Profilin and a Nanobody: Worked Questions on One Interface

The target is profilin from Nonomuraea, a small protein whose family is best known for binding actin; the sequence used may be one domain of it. The binder covers a face made by two helices, one near each end of the target's chain, with the tail beside them. This face is mixed. Val3, Leu122 and Ala125 are greasy, Asp11 and Glu121 carry negative charge, and His6, Ser124 and Tyr127 offer polar groups.

Target sequence: MDVLQHCVDYDVIGSGKFSSAAVIGLDGELLAASEGYAPSPQERHAIVDGFEDLSRVEAAGLKLCGQKFFFISFTGRSLYLKRGPDGAIVVKIKRSIIVAQYVAPIQAPEAGPILESIADELISAGY

The binder is a nanobody, a single antibody domain that makes contact through three loops (CDR1, CDR2 and CDR3) and some framework. Residues are counted straight along each chain, not by an antibody scheme.

Starting binder sequence: DVQLQASGGGSVQAGGSLRLSCVASQNISGINILGWYRQVPGSQRERVALIYKTAIEYAGSVEGRFTISRDNAKNSIYLQMNNLKPEDSAVYYCRAADGNDYWGQGTQVTVSS

Computed backbone of the complex, before any changes:
Amino acid sequence: MDVLQHCVDYDVIGSGKFSSAAVIGLDGELLAASEGYAPSPQERHAIVDGFEDLSRVEAAGLKLCGQKFFFISFTGRSLYLKRGPDGAIVVKIKRSIIVAQYVAPIQAPEAGPILESIADELISAGY
Amino acid sequence: DVQLQASGGGSVQAGGSLRLSCVASQNISGINILGWYRQVPGSQRERVALIYKTAIEYAGSVEGRFTISRDNAKNSIYLQMNNLKPEDSAVYYCRAADGNDYWGQGTQVTVSS
């Protein structure tokens, strides 16, 4: 809780580039979340399943807190998704998955490197 | 390149206390990941205590008994171990990570009944 919640609040949200963030376990458990952000259990399981079977995400995207985001690309560990001018990045790391949303005028080339760097730090810390 | 020197281990009876020290060869004020880990023969090295930036986390088996701290002026990381139990016996390793991963040489802690 303390490390993952600190990461959400101070690393991800505190960067100023993300409006909402969460960390979920590989079993779909909500481990940390920014204030007011709670993807439903069904949404969290769809995220986990999407890393097991990417074709569903490619075809249907992901729903996050009731809003549908469409698939843009996959890097082998990271899903990049869009909903109109806004976007989401979902990064699977060793023991968890980071979910982060950004809003215009922030775009993926700016947001992506920040979240990928945070993901690398969490891996180093054992998450 | 950061070199870590661990010390403060020893033998103690159950219920006793020890303070482990880990001195770094360089300034650690900018290092975001600092920790103490332990290993008994035949087991994987396990995390005991972690400083992640300003957040601190403990293994459940030591929470309330162990305290990790850092002293940036002395380039040191500490582990205060109180109310020690025989199951705390292990080699204790300090760690620092800044993109690279640095480990101390280990210090033996032995807790007898």

At the start, the binder's Tyr52, Lys53, Ala55 and Glu57 in CDR2 cover the first helix and parts of the second. Asn32 and Ile33 in CDR1, Arg47 in the framework and Arg95 in CDR3 meet the second helix and the tail.

Every structure and every verdict on binding here is computed from models of the two proteins together; nothing has been measured. The incumbent is the best-ranked design so far, and each variant is built on it and compared with it.

1. Take S29A/T54G/A55G, one change in CDR1 and two in CDR2. Any binding benefit from S29A/T54G/A55G?
Prediction: None. It's a large liability, and the starting design stays the incumbent. Before the changes, Ala55 rests on the target's Val3 and His6, Thr54 only grazes His6, and Ser29 has no lasting contact. The variant gives no reliable pose. Glycine has no side chain, so losing Ala55's packing probably hurts, but the three changes can't be separated.

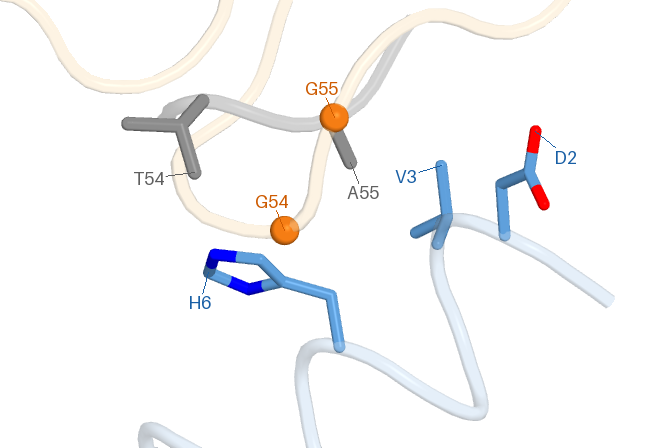
Close-up of A55G and T54G, laid onto the earlier design's pose, with the old side chains gray, the new ones orange and the target's Val3 and His6 blue. Only one of the repeated predictions is pictured each time, with dashes for its possible hydrogen bonds; only those that persist from model to model count as bonds in the text.

2. Take T54R/E57K/R95Y, two changes in CDR2 and one in CDR3. Is binding better after T54R/E57K/R95Y, or not?
Prediction: Not. It's far worse, and the incumbent stays. Glu57 had packed on the target's Val3 and hydrogen-bonded to Tyr127, while Arg95 had hydrogen-bonded to Ser124. No trustworthy placement remains to show what replaces them. The variant adds a charge at 54, reverses one at 57 and removes one at 95, which together probably upset the fit.

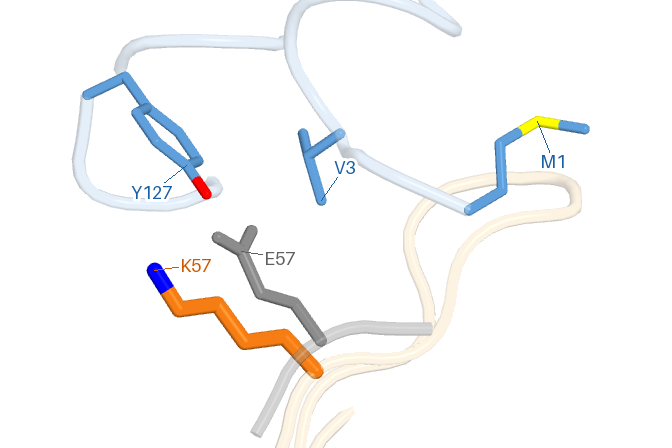
Close-up of E57K near the target's Met1, Val3 and Tyr127.

3. Take Y52F/T54V/E57Q, all in CDR2. Would the Y52F/T54V/E57Q variant bind the target weaker than the incumbent, or stronger?
Prediction: Weaker, most likely, so the incumbent stays. Phe52 still packs on the target's Val3, Leu122 and Ala125 and adds Glu121, but Tyr52's hydrogen bond to Asp11 is gone. Val54 now packs on His6. Gln57 keeps the hydrogen bond to Tyr127 but loses its packing on Val3. That last loss is one possible reason, though the bundle can't prove it.

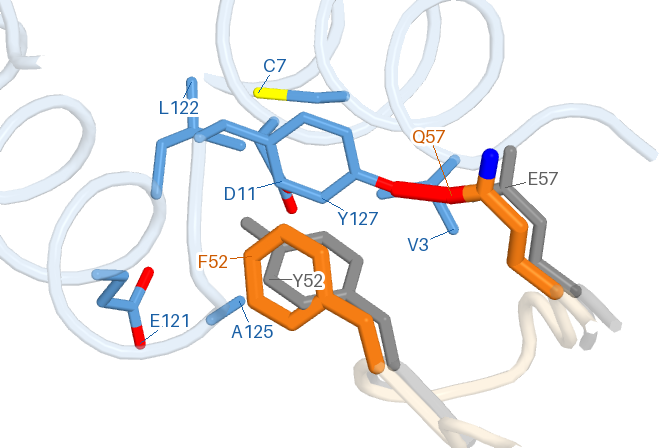
Close-up of Y52F and E57Q beside the target's Val3, Asp11, Leu122, Ala125 and Tyr127.

4. Take R95N, a single change in CDR3. Any binding benefit from R95N?
Prediction: None. It's a liability, and the incumbent stays. Arg95 hydrogen-bonds to the target's Ser124, both to its side chain and to its backbone. Asn95 makes no lasting contact, and the hydrogen bond from the binder's Asn32 to Glu121 disappears too. Asparagine is shorter and uncharged, so it probably can't reach what arginine reached. Here the change stands alone, so the predicted loss belongs to it.

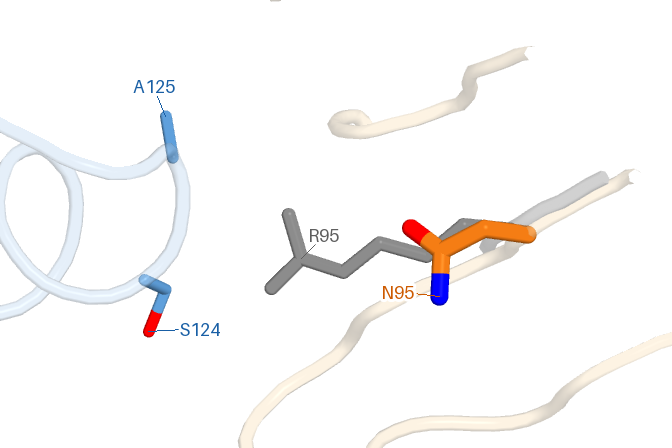
Close-up of R95N near the target's Ser124 and Ala125.

5. Take I33T, a single change in CDR1. Is binding better after I33T, or not?
Prediction: Not. It's worse, and the incumbent stays. Ile33 packs on the target's Ser124 and Ala125; with Thr33 the model no longer settles on a dependable pose. Threonine is smaller and more polar, so it likely makes a poorer greasy contact here.

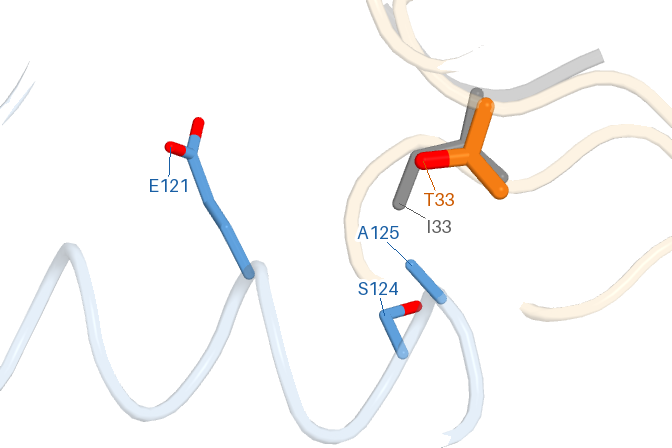
Close-up of I33T near the target's Glu121, Ser124 and Ala125.

6. Take N32I/I33V/E57R, two changes in CDR1 and one in CDR2. Would the N32I/I33V/E57R variant bind the target weaker than the incumbent, or stronger?
Prediction: Weaker, most likely, and by a wide margin; the incumbent stays. Asn32 had hydrogen-bonded to the target's Glu121, Ile33 had packed on Ser124 and Ala125, and Glu57 had reached Val3 and Tyr127. None of these can be confirmed in the variant. Isoleucine at 32 can't hydrogen-bond through its side chain, a likely contributor, but the share of each change is unknown.

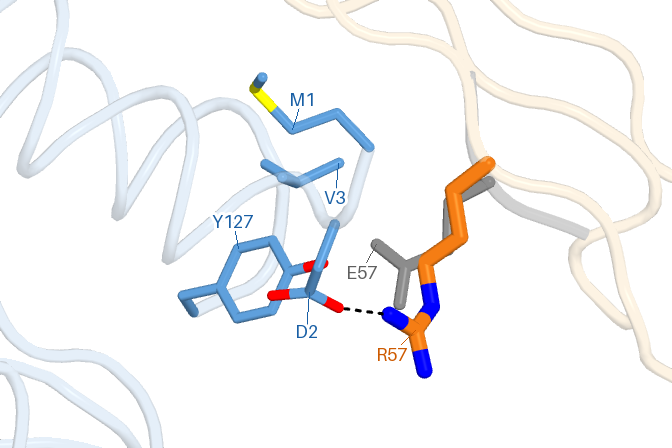
Close-up of E57R near the target's Met1, Asp2, Val3 and Tyr127.

7. Take Y52F/K53R/E57D, all in CDR2. Any binding benefit from Y52F/K53R/E57D?
Prediction: Yes, a predicted benefit, and this variant becomes the incumbent. Arg53 keeps lysine's salt bridges to the target's Asp11 and Glu121, and Asp57 keeps the contacts with Val3 and Tyr127. Phe52 gives up the hydrogen bond to Asp11 but adds packing on Glu121. Elsewhere, Asn32 and Ile33 now pack on Glu121 and Leu50 on Tyr127. Keeping the charges at 53 and 57 probably helps, but no single change earns the credit.

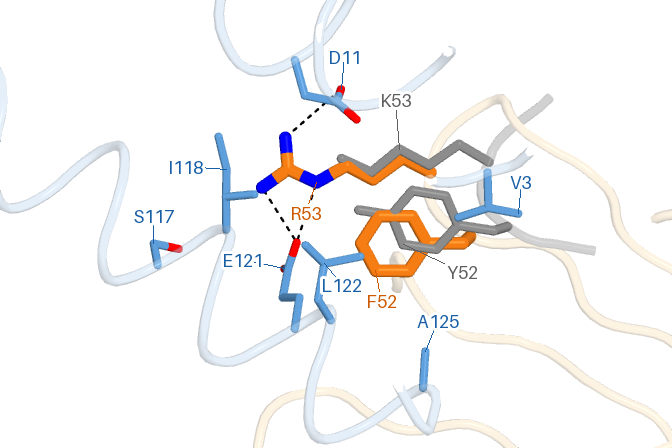
Close-up of Y52F and K53R near the target's Val3, Asp11, Glu121, Leu122 and Ala125.

8. Take T54Q/A55H/A97S, two changes in CDR2 and one in CDR3. Is binding better after T54Q/A55H/A97S, or not?
Prediction: Not. It's far worse, and the incumbent stays. In the incumbent, Thr54 hydrogen-bonds to the target's His6, Ala55 packs on Val3 and His6, and Ala97 lies only at the edge of Ser124. The variant's pose can't be trusted. Glutamine and histidine are bulkier than what they replace, so crowding near His6 is a plausible cause, though not an isolated one.

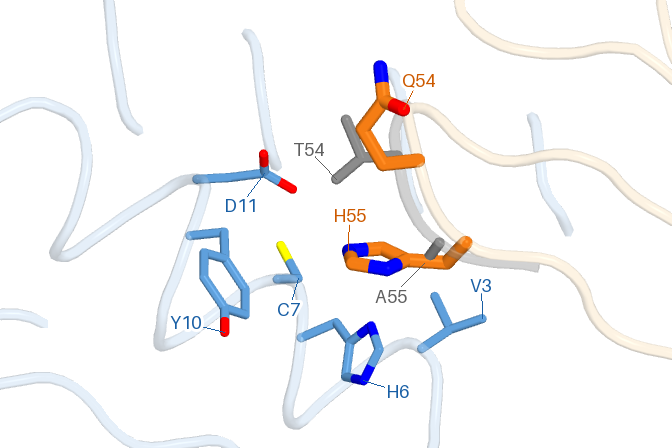
Close-up of A55H and T54Q near the target's Val3, His6, Cys7, Tyr10 and Asp11.

9. Take N32K, a single change in CDR1. Would the N32K variant bind the target weaker than the incumbent, or stronger?
Prediction: Weaker, most likely, so the incumbent stays. This is surprising on charge alone. Lys32 replaces asparagine's hydrogen bond to the target's Glu121 with a salt bridge and still packs there. The one listed loss is Ile33's packing on Glu121, which seems too small to explain the result fully.

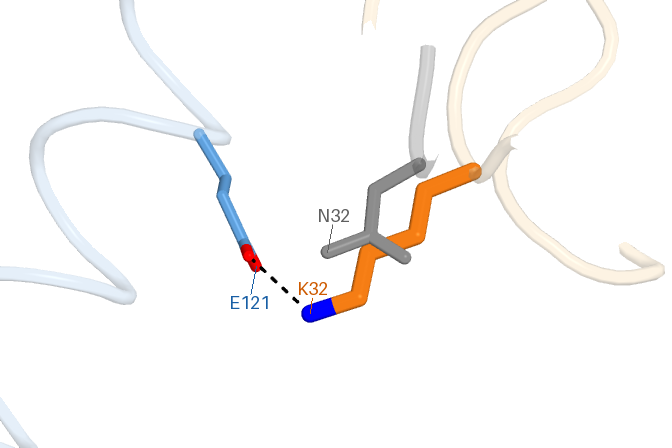
Close-up of N32K beside the target's Glu121.

10. Take N32K/L50V/F52W, one change in CDR1 and two in CDR2. Any binding benefit from N32K/L50V/F52W?
Prediction: Yes, a predicted benefit, and this variant becomes the incumbent. Trp52 keeps all of phenylalanine's packing, extends it to the target's Cys7 and Asp11, and hydrogen-bonds to Asp11. Lys32 forms salt bridges with Asp11 and Glu121, and the binder's Tyr37 gains contact with Ala125. There are costs: Ile33 loses most of its packing, Val50 touches less than Leu50, and the binder's Arg47 lies near the target's like-charged Arg95. Tryptophan's larger aromatic surface probably helps, but the changes come together.

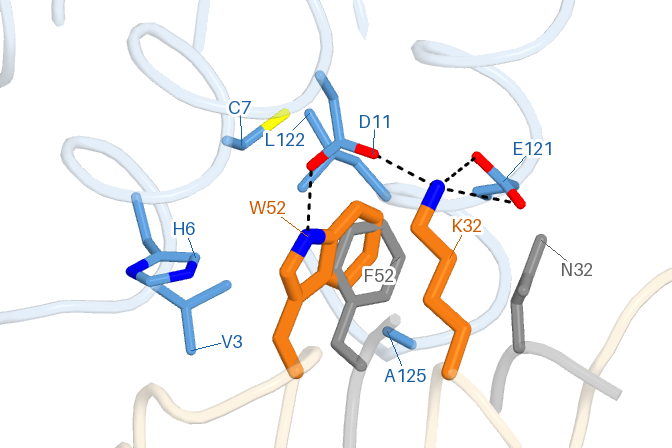
Close-up of F52W and N32K near the target's Val3, Cys7, Asp11, Glu121, Leu122 and Ala125.

11. Take D101S, a single change in CDR3. Is binding better after D101S, or not?
Prediction: Better, yes, and this variant becomes the incumbent. Neither Asp101 nor Ser101 makes lasting contact with the target. The one listed gain is elsewhere, where the binder's Arg47 now hydrogen-bonds to the backbone of the target's Gly126. How a change at 101 brings that about, the contacts don't say.

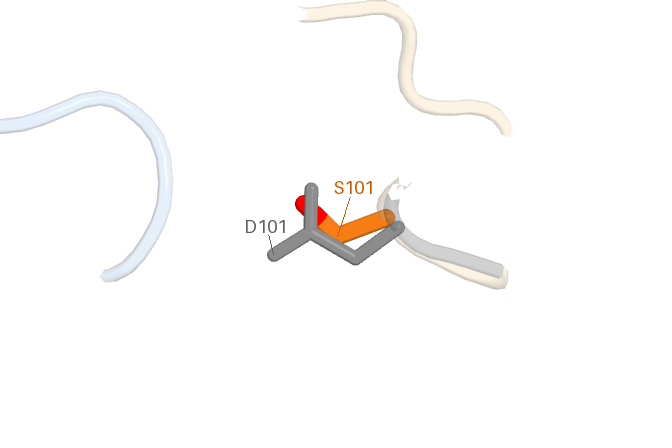
Close-up of D101S, with no target residue close enough to be drawn.

12. Take R53L/T54N/A55S, all in CDR2. Would the R53L/T54N/A55S variant bind the target weaker than the incumbent, or stronger?
Prediction: Weaker, most likely, and by a wide margin; the incumbent stays. Arg53 had packed on the target's His6 and paired with Asp11; Leu53 only grazes His6. Asn54 and Ser55 each gain a hydrogen bond to His6, but Ser55 loses packing on Asp2, and Arg47's contacts with Gly126 vanish. Leucine has no charge to offer Asp11, probably a real cost that the new hydrogen bonds don't repay.

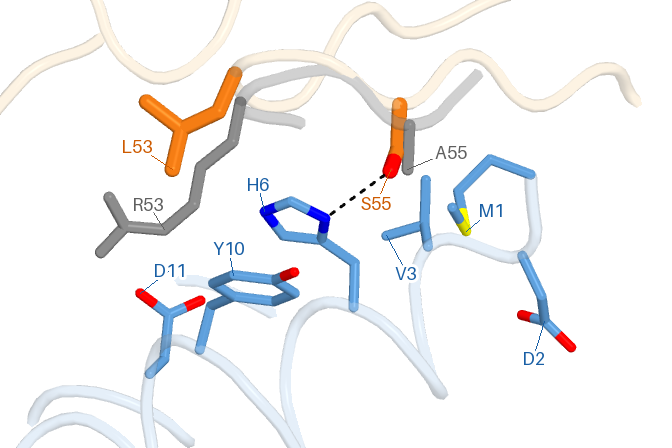
Close-up of A55S and R53L near the target's Asp2, Val3, His6 and Asp11.

13. Take K32Y/R53S/D57F, one change in CDR1 and two in CDR2. Any binding benefit from K32Y/R53S/D57F?
Prediction: None. It's a large liability, and the incumbent stays. Lys32 pairs with the target's Asp11 and Glu121, Arg53 pairs with Asp11, and Asp57 hydrogen-bonds to Tyr127 and to the backbone of Asp2. The variant yields no pose firm enough to read. It removes two positive charges facing an acidic patch, a likely but unseparated cause.

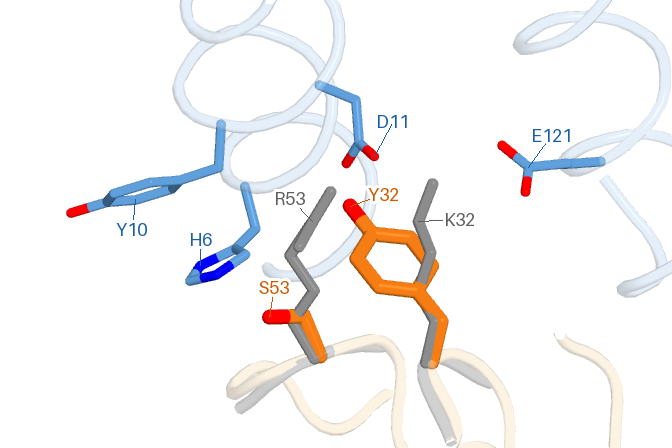
Close-up of K32Y and R53S, laid onto the earlier design's pose, near the target's His6, Asp11 and Glu121.

14. Take W52F, a single change in CDR2. Is binding better after W52F, or not?
Prediction: Not. It's far worse, and the incumbent stays. Trp52 packs on the target's Val3, Cys7, Asp11, Glu121, Leu122 and Ala125 and hydrogen-bonds to Asp11. With Phe52 the modelled pose becomes unreliable. Phenylalanine is smaller and its side chain can't form that hydrogen bond, which probably matters. With no other change present, this design's dependence on Trp52 is clear in the predictions.

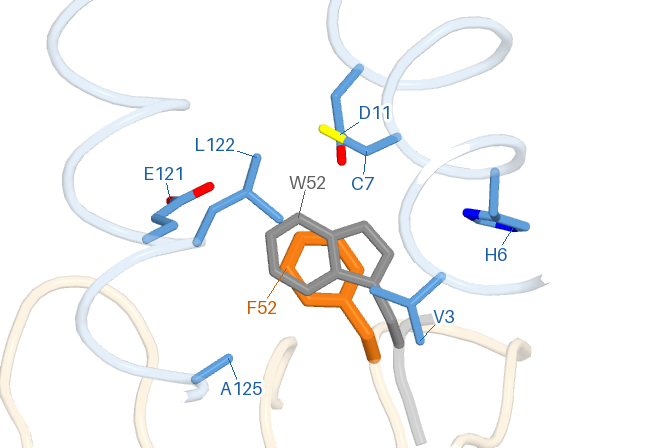
Close-up of W52F near the target's Val3, Cys7, Asp11, Glu121, Leu122 and Ala125.

15. Take K32F/I33Y/R95F, two changes in CDR1 and one in CDR3. Would the K32F/I33Y/R95F variant bind the target weaker than the incumbent, or stronger?
Prediction: Weaker, most likely, and by a wide margin; the incumbent stays. Lys32's salt bridges to the target's Asp11 and Glu121 and Arg95's hydrogen bond to Ser124 are at stake, while Ile33 makes only slight contact. No dependable pose survives. Phenylalanine can supply neither the charge nor the hydrogen bond, a likely reason, though the changes aren't separated.

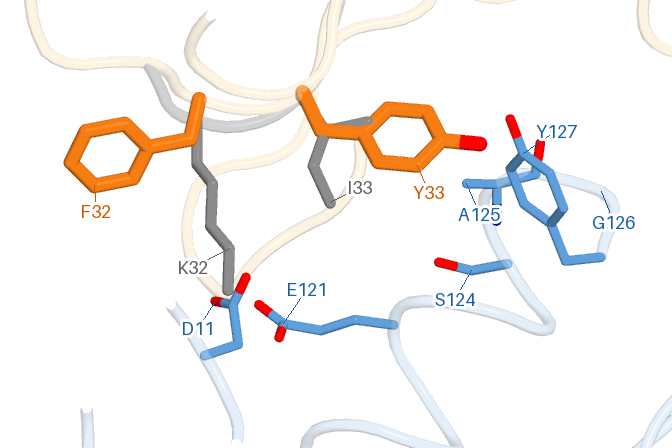
Close-up of I33Y and K32F, laid onto the earlier design's pose, near the target's Asp11, Glu121, Ser124 and Ala125.

16. Take K32R/R53K/D57E, one change in CDR1 and two in CDR2, each keeping its charge. Any binding benefit from K32R/R53K/D57E?
Prediction: None. It's a large liability, and the incumbent stays. The same salt bridges and Asp57's contacts with the target's Asp2, Val3 and Tyr127 are affected, and the model finds no pose to rely on. Since charge is conserved, side-chain size and shape may matter here, but no contacts are available to test that.

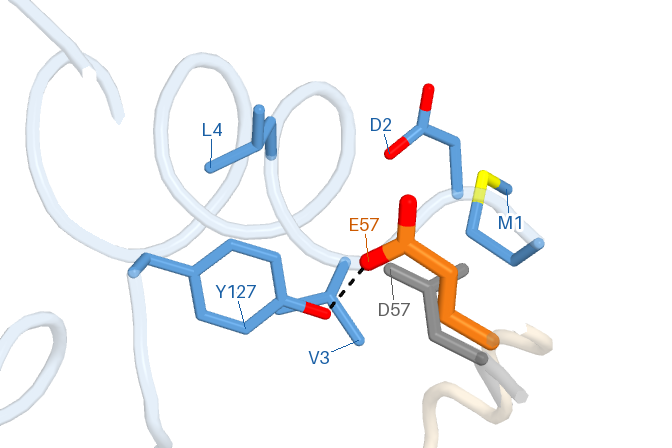
Close-up of D57E near the target's Met1, Asp2, Val3 and Tyr127.

17. Take I33V/R53E/T54F, one change in CDR1 and two in CDR2. Is binding better after I33V/R53E/T54F, or not?
Prediction: Not. It's worse, and the incumbent stays. Glu53 still meets the target's His6, now with a hydrogen bond, but sits near Asp11, where Arg53 had formed a salt bridge. Phe54 packs on His6, Val33 barely reaches Ala125, and Trp52 loses Cys7. Swapping attraction for repulsion at Asp11 is the likeliest cost, though the bundle leaves doubt.

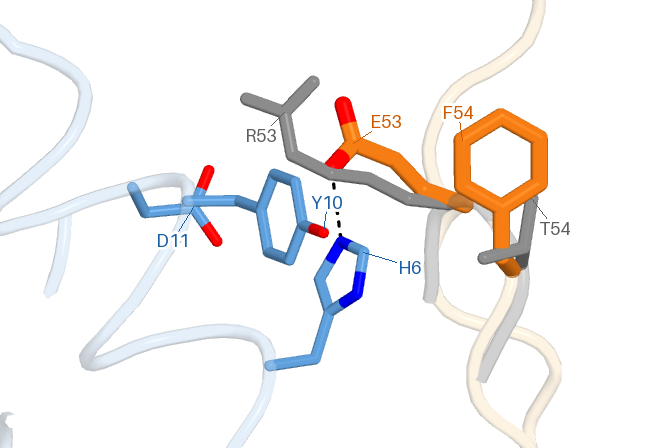
Close-up of R53E and T54F near the target's His6, Tyr10 and Asp11.

18. Take K32Y/I56L/R95G, one change in each CDR. Would the K32Y/I56L/R95G variant bind the target weaker than the incumbent, or stronger?
Prediction: Weaker, most likely, and by a wide margin; the incumbent stays. Lys32's salt bridges and Arg95's contacts with the target's Ser124 are again at stake, while Ile56 only skims Asp2 and Val3. The variant has no convincing pose. Tyrosine lacks lysine's charge and glycine has no side chain to reach Ser124, so both probably contribute.

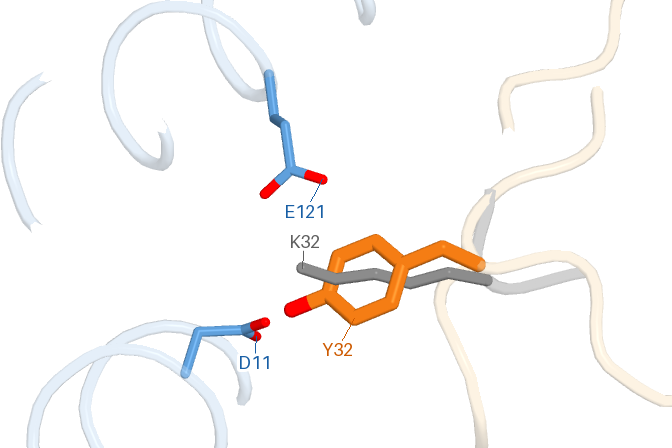
Close-up of K32Y, laid onto the earlier design's pose, near the target's Asp11 and Glu121.

The overall best is therefore the variant of paragraph 11. Relative to the start it carries N32K/L50V/Y52W/K53R/E57D/D101S, and it is predicted to bind far better.

Final binder sequence: DVQLQASGGGSVQAGGSLRLSCVASQNISGIKILGWYRQVPGSQRERVAVIWRTAIDYAGSVEGRFTISRDNAKNSIYLQMNNLKPEDSAVYYCRAADGNSYWGQGTQVTVSS

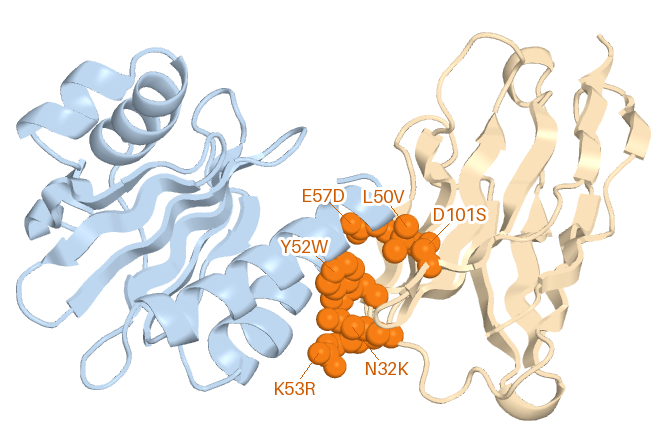
The whole final complex, with the target pale blue, the binder pale orange and the side chains that differ from the start shown as orange spheres.

What does this target want from a binder? The predictions favor a large aromatic at position 52, between the two helices. Tryptophan covers the greasy residues there and hydrogen-bonds to the target's Asp11, and trimming it to phenylalanine alone is costly in the final setting. Around it, the acidic pair Asp11 and Glu121 favors positive charge. Arginine suits 53, where leucine, serine and glutamate all appear in losing bundles. Lysine suits 32 alongside Trp52 and Val50, but on its own in the earlier design it is predicted to hurt, so context matters. Arginine at 95 serves Ser124, and asparagine alone is a poor substitute.

At 57 the predictions favor a short acid that reaches Val3 and Tyr127; glutamate serves in the start, but lysine, arginine, glutamine and phenylalanine occur only in losing bundles. Near His6, keep Thr54 and the small Ala55, since every bundle that alters them loses, though none isolates them. Keep Ile33 too: threonine alone is predicted to weaken binding, even if the final contacts there are slight. Serine at 101 helps for reasons the contacts don't show. Above all, avoid negative charge beside Asp11, and avoid assuming that a swap which conserves charge is safe.